Side-chain changes in a minibinder against an HrcA DNA-binding domain protein

The target was a winged helix-turn-helix transcription repressor HrcA DNA-binding domain-containing protein from Haloarculaceae, or possibly one domain of it: MSPSPHSVLVTIVERTRETGEAVTAREIALAIDASEAALDEPIDALCACDLLEATARGYRPTVTAHELLALDVDFEDVLVVDVVEE

The starting design was a minibinder of 93 residues: GKSLKYPVNRKRLEELLEESKEFIENYKDVLKKGSRYYPFQFDGEIYLIQPIEKRFILWKYPEIKEDNTLIIYDENGNILEEAKVEIRPLLPQ

The two are predicted to dock like this:
Amino acid sequence: MSPSPHSVLVTIVERTRETGEAVTAREIALAIDASEAALDEPIDALCACDLLEATARGYRPTVTAHELLALDVDFEDVLVVDVVEE
Amino acid sequence: GKSLKYPVNRKRLEELLEESKEFIENYKDVLKKGSRYYPFQFDGEIYLIQPIEKRFILWKYPEIKEDNTLIIYDENGNILEEAKVEIRPLLPQ
Repeated sequence: MSPSPHSVLVTIVERTRETGEAVTAREIALAIDASEAALDEPIDALCACDLLEATARGYRPTVTAHELLALDVDFEDVLVVDVVEE
Repeated sequence: GKSLKYPVNRKRLEELLEESKEFIENYKDVLKKGSRYYPFQFDGEIYLIQPIEKRFILWKYPEIKEDNTLIIYDENGNILEEAKVEIRPLLPQ
């Protein structure tokens, strides 16, 4: 069973606050007691929706991720509106 | 259409709205190509918010036309802005 994107994001946010560093997939896996393979899908989803940024040193939450978490939303209910043409 | 209602942390949203009061009153022309907004319901109204820029647009007559045109109205019902948009769930599937 892969971890939820929400739980993965919260874990990354917490560890980034503690260390000030980007978090590797291995570190996330250890923190939530899951395999790195189980993280592929939730991490890809979080990156695709601009809640995570992949860097050379690992994953880092975006400012948007921090603010959405502060709103305590159910991420499965959230919609994104992208302006494609003015 | 699709439901735009979901629970949010009311206290945090009120804090963001208070912090953004000056920007909300002074900001027009916010539907620029490439902009991304998140609709939230608060106190019976729908807001389009962009947390990084602290933009909170009251979406006062929520409507997305069949051609995916999103319209923002002013208090008097006049069109303030309109733009072509794509709407999708935050998380795929």

The site centered on the target's C-terminal strand, L79 to E85. Binder strands 1 and 6 both formed backbone hydrogen bonds with it and packed against its valines. Nearby, the binder's first helix and sheet met a helical patch of the target that included T64, E67, L68 and L71.

All structures here were computed, and every verdict on binding came from a prediction about the interface, with nothing measured. Each round changed the best binder so far, which we will call the parent.

Round 1. L70->T lowered predicted affinity. The leucine had only grazed target V81, and threonine made no lasting contact. Binder N9 also lost its backbone hydrogen bond to target L71, and binder R12 left target A70 and L71, so the leucine may have supported the interface indirectly.

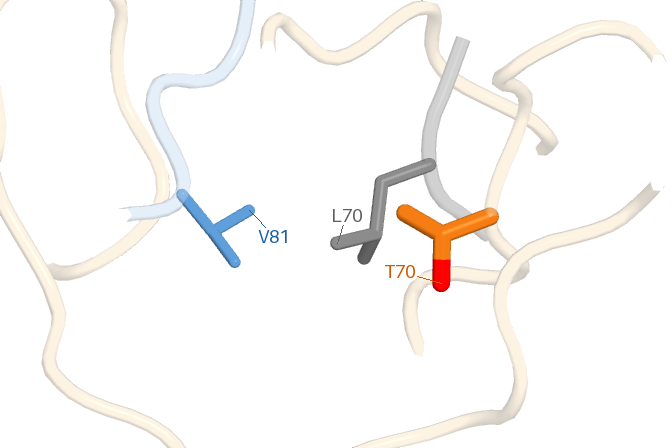
L70->T near target V81, with the old side chain gray, the new one orange and target residues blue. Throughout, dashed lines are the polar contacts of just the one model drawn; the text counts only contacts that most of the models share.

Round 2. With S35->Y, predicted affinity was about the same, and the parent stayed. Tyrosine lost serine's packing on target V83 but kept the backbone hydrogen bond to it, an interaction that needs no particular side chain.

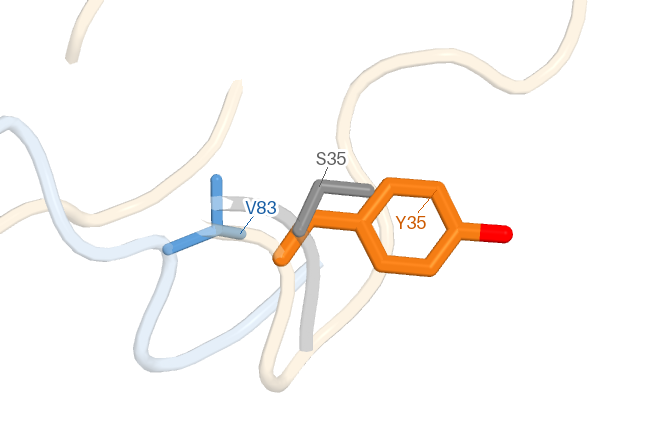
S35->Y beside target V83.

Round 3. Together, Y38->N, A83->I and V85->S were predicted to destabilize the complex severely. In the parent, Y38 lay against target T64 and V80, and V85 against target V81 to V83, while A83 hardly reached the target. The variant could not be placed reliably. Replacing two packing residues with small polar ones was a plausible cause, though neither was tested alone.

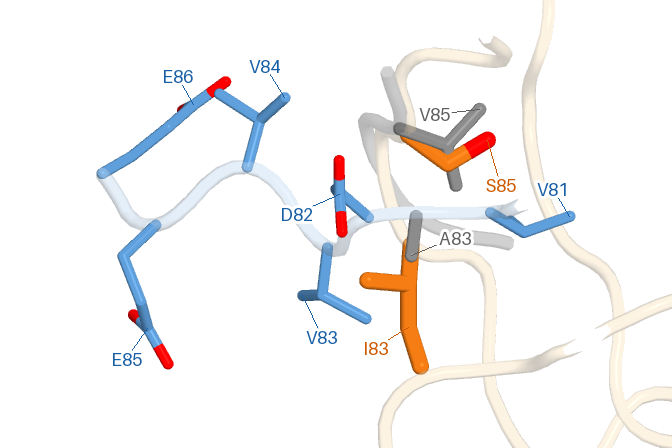
V85->S and A83->I along target V81 to E86.

Round 4. The predicted effect of L4->I, L70->V and I87->P was strongly negative. Of these binder residues, only I87 had packed firmly, against target L79, and no dependable model of the new complex emerged. Proline lacks a backbone NH and may have distorted strand 6, but the other changes could have contributed.

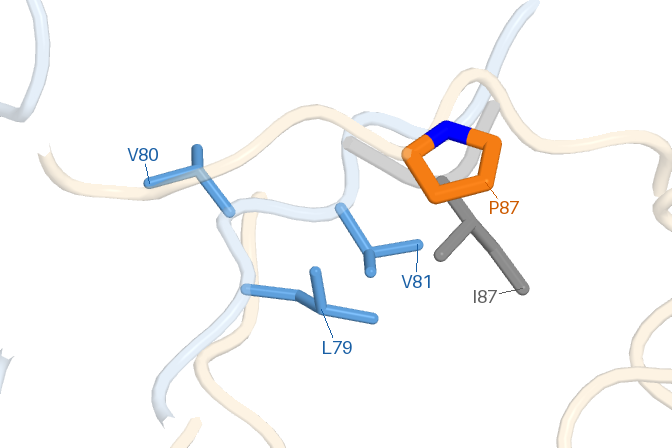
I87->P with target L79, V80 and V81.

Round 5. L4->R, S35->E and V85->L gave much lower predicted affinity. Binder S35 and V85 had both rested against target V83, and the variant's binding geometry was uncertain. Glutamate near an acidic target strand, or crowding by leucine, might have been responsible.

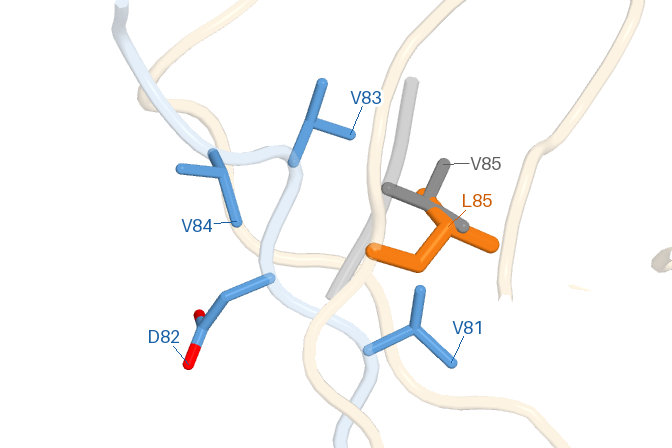
V85->L alongside target V81 to V84.

Round 6. K32->E was predicted to destabilize the complex. The lysine's faint contacts with target V83 and E86 disappeared, and binder F40 came away from target L68, L71 and V73. Reversing a positive charge near the target's acidic tail may have shifted the fit.

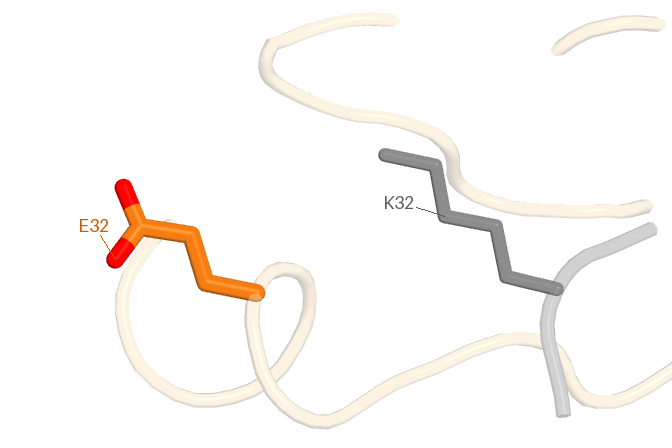
K32->E, with the old binder laid onto the new pose and no target residue close enough to draw.

Round 7. For P7->I, the predicted effect was neutral, and the change was dropped. Proline had brushed target D72 and V73. Isoleucine also reached target L71, but its contacts remained glancing.

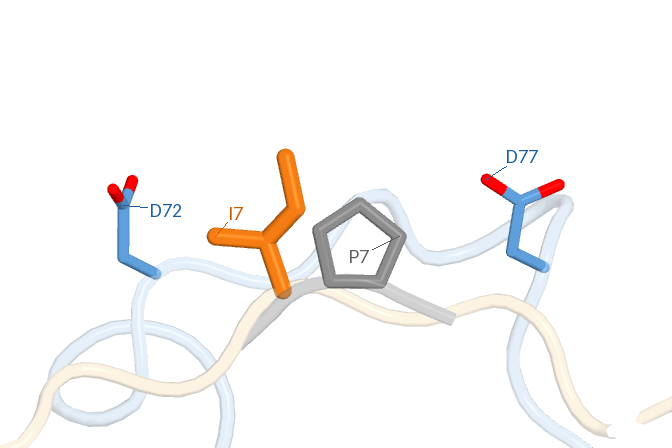
P7->I near target D72 and D77.

Round 8. F40->A, I49->V and L90->A left predicted affinity roughly unchanged. Binder position 40 lost its hydrophobic contacts, position 49 still skimmed target L71, and position 90 kept only its packing and backbone bond with target V78. New hydrogen bonds, from binder R36 to target T64 and binder Y38 to target E67, may have compensated. The starting design remained the parent.

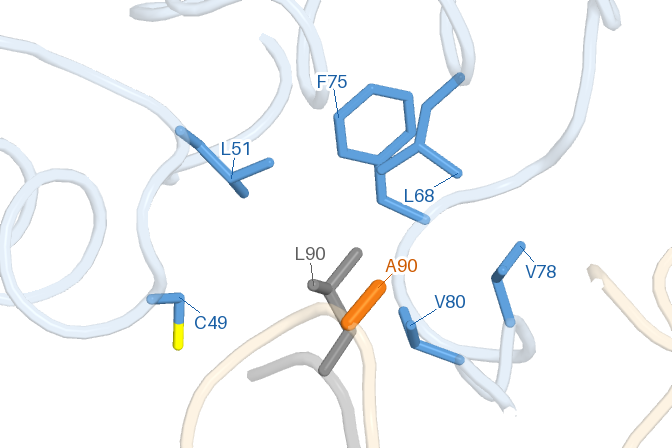
L90->A among target C49, L51, L68, F75, V78 and V80.

Round 9. Predicted affinity was far lower after S3->I, E86->W and R88->L. Binder S3 had been peripheral, but binder E86 and R88 had paired with the target strand, and R88 had formed a salt bridge to target D82. With no trustworthy placement of the variant, we can only suspect that hydrophobic replacements suited this acidic stretch poorly.

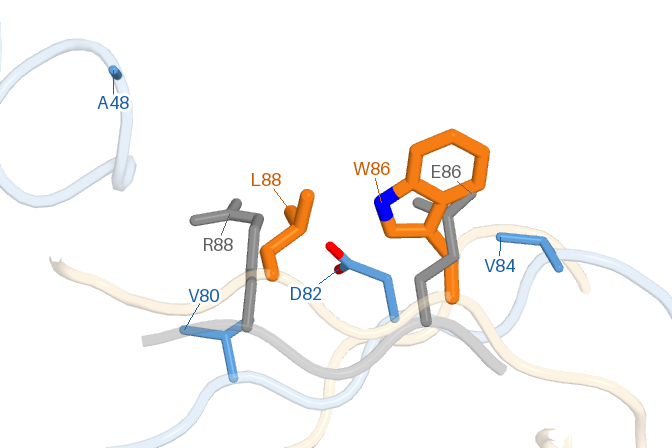
R88->L and E86->W, with the variant laid onto the parent's pose, near target A48, V80, D82 and V84.

Round 10. G34->Y was predicted neither to stabilize nor to destabilize the complex, and was not kept. The backbone bond to target V83 was lost, while binder Y38 gained packing on target V78. This end of strand 1 seemed forgiving.

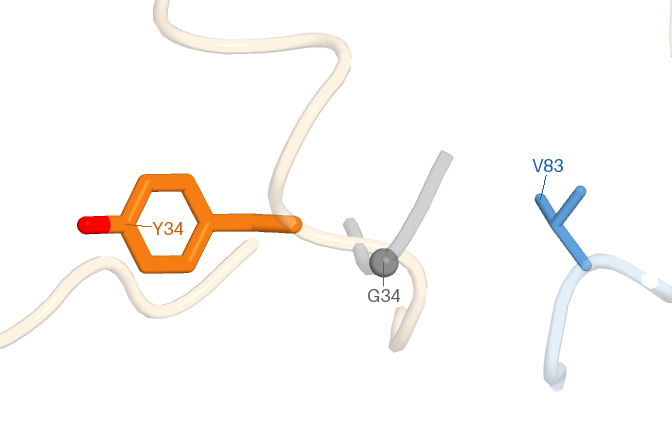
G34->Y next to target V83.

Round 11. Y38->F made little difference to predicted affinity, so tyrosine stayed. The ring still met target T64 and V80, and added target L68 and V78. The hydroxyl therefore appeared dispensable in this parent.

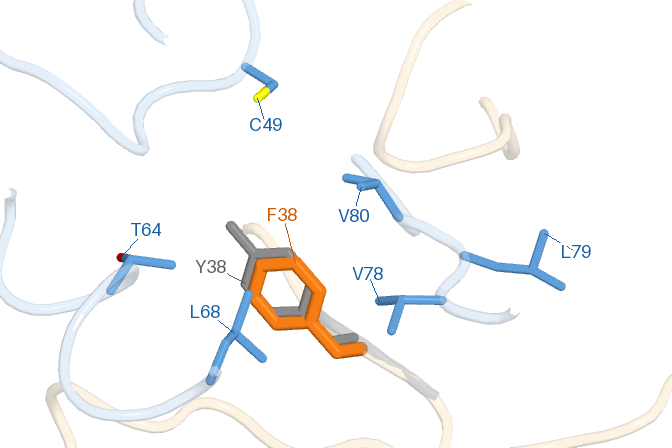
Y38->F amid target residues including T64, L68, V78 and V80.

Round 12. P39->A raised predicted affinity, and the variant became the parent. Proline had packed against target L79 and V81, whereas alanine formed a backbone hydrogen bond with L79. Alanine has the backbone NH that proline lacks, which probably let the strands pair further. Elsewhere, binder L13 and L16 gained contact with the target helix and binder R36 bonded to the backbone of target A48, although binder R88 lost its salt bridge.

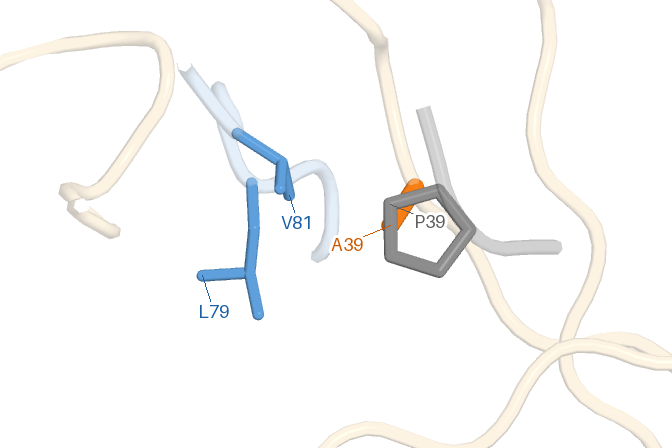
P39->A beside target L79 and V81.

Round 13. R36->K had a large negative predicted effect. Arginine had formed salt bridges with target D50 and D82 and a hydrogen bond to the backbone of target A48. Lysine kept only packing on target V80. Charge alone was apparently insufficient, since arginine's broad guanidinium group can donate hydrogen bonds across a wider span.

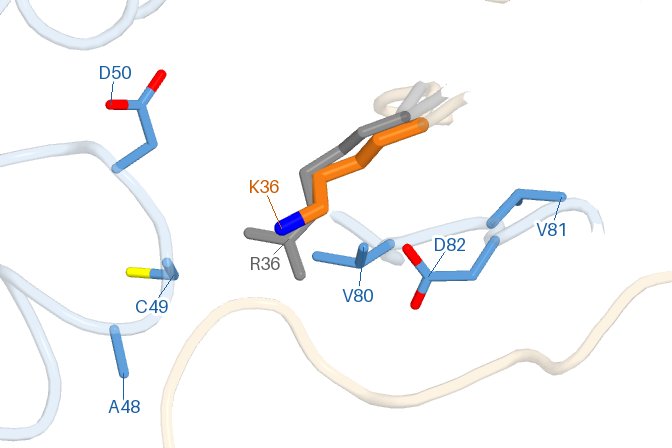
R36->K with target residues including A48, D50, V80 and D82.

Round 14. Y37->F, Q41->R and I49->M were predicted to stabilize the complex, and all were carried forward. Binder position 37 kept its backbone bond to target V81 and its packing on V83, and position 41 stayed out of steady contact. Position 49 traded target L71 for E67 and L68. Flexible methionine may have fitted the helix better, but its contribution was not isolated.

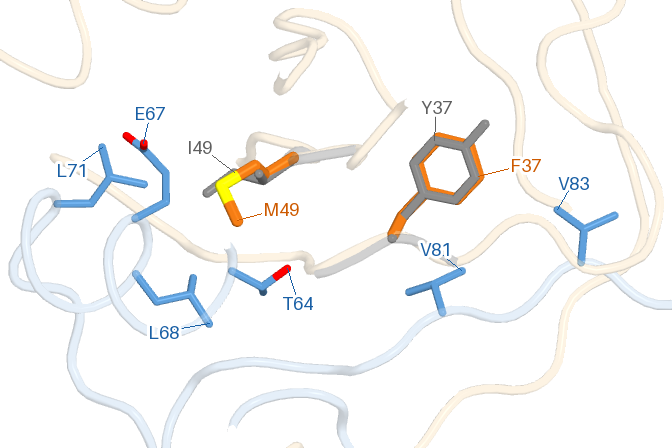
Y37->F and I49->M with target T64, E67, L68, L71, V81 and V83.

Round 15. After Y27->R, predicted affinity held level and the parent was retained. Neither side chain at this loop position engaged the target consistently.

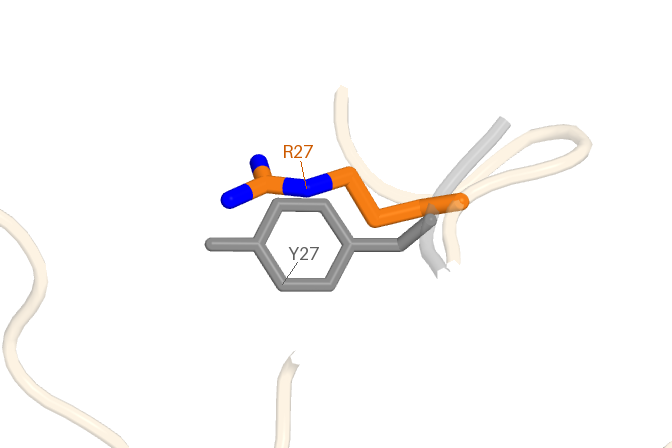
Y27->R, with no target residue near enough to draw.

Round 16. The predicted effect of F56->I was positive, making this variant the parent. Isoleucine kept contact with target V63 and E67 but gave up T64, and binder L16 lost contact with target E67. These losses did not explain the gain, though a beta-branched residue may have suited the binder's strand.

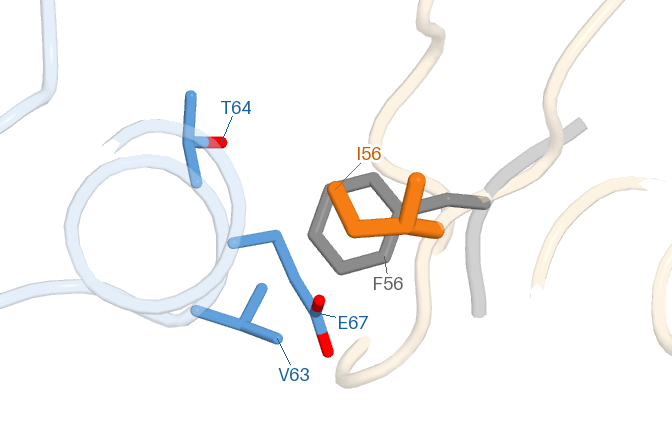
F56->I against target V63, T64 and E67.

Round 17. With R36->Y, predicted affinity was lower. Tyrosine hydrogen-bonded to target D50 and lay against D82, but the salt bridges and the bond to target A48 were gone. Like lysine, it seemed to supply only part of what arginine offered.

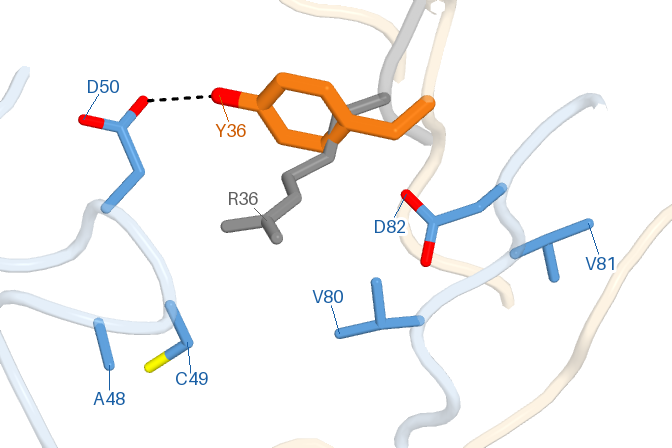
R36->Y with target residues including A48, D50, V80 and D82.

Round 18. R10->E had no appreciable predicted effect and was set aside. Neither residue made a persistent target contact, which probably explained why this helix position tolerated a charge reversal.

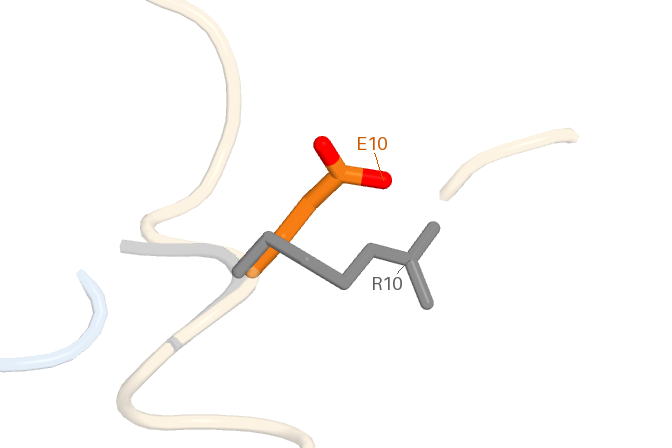
R10->E, with no target residue within drawing range.

Round 19. F23->Y left predicted affinity about where it was, and the parent stood. With or without the hydroxyl, the ring found no steady partner on the target.

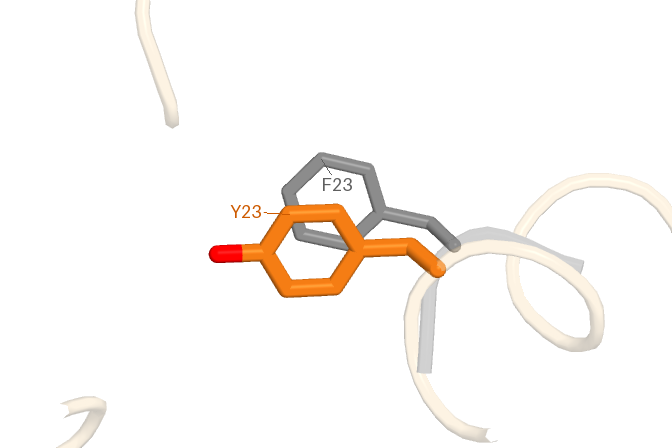
F23->Y, with no target residue close enough to show.

The best design came from round 16 and carried Y37->F, P39->A, Q41->R, I49->M and F56->I. Its modelled interface was confident, and its predicted affinity was far higher than at the start.

Its sequence was: GKSLKYPVNRKRLEELLEESKEFIENYKDVLKKGSRFYAFRFDGEIYLMQPIEKRIILWKYPEIKEDNTLIIYDENGNILEEAKVEIRPLLPQ

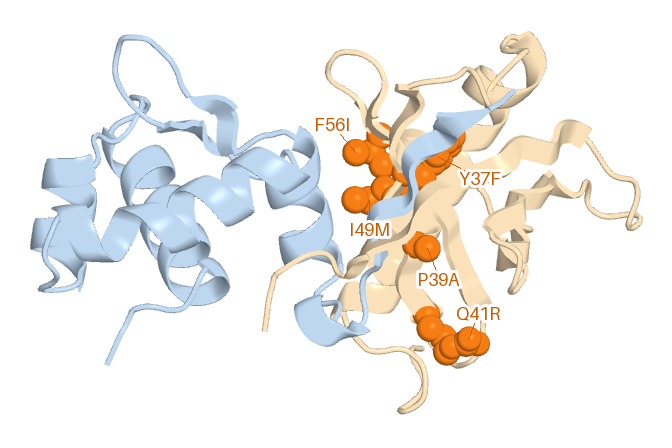
The whole final complex, with the target pale blue, the binder pale orange and side chains that differ from the start as orange spheres.

So what did this target want? The predictions favored backbone pairing with its C-terminal strand, through binder positions 34 to 39 and 84 to 90, with a residue at 39 that could donate a backbone hydrogen bond. They favored arginine at binder position 36, reaching target A48, D50 and D82, over both lysine and tyrosine.

Around that pairing, the favored binder had aromatic rings at 37 and 38 and branched hydrophobic residues at 85 and 87. Its M49 and I56 covered the target helix, alongside its N9, R12 and L13. Binder F40 and L90 also packed against the target, yet were trimmed in one combination at no clear predicted cost.

The predictions argued against threonine at binder position 70 and glutamate at 32. They strongly disfavored the combinations that altered binder positions 85 to 88, although no single change could be blamed there. Single changes away from the interface, at binder positions 10, 23 and 27, offered no predicted gain.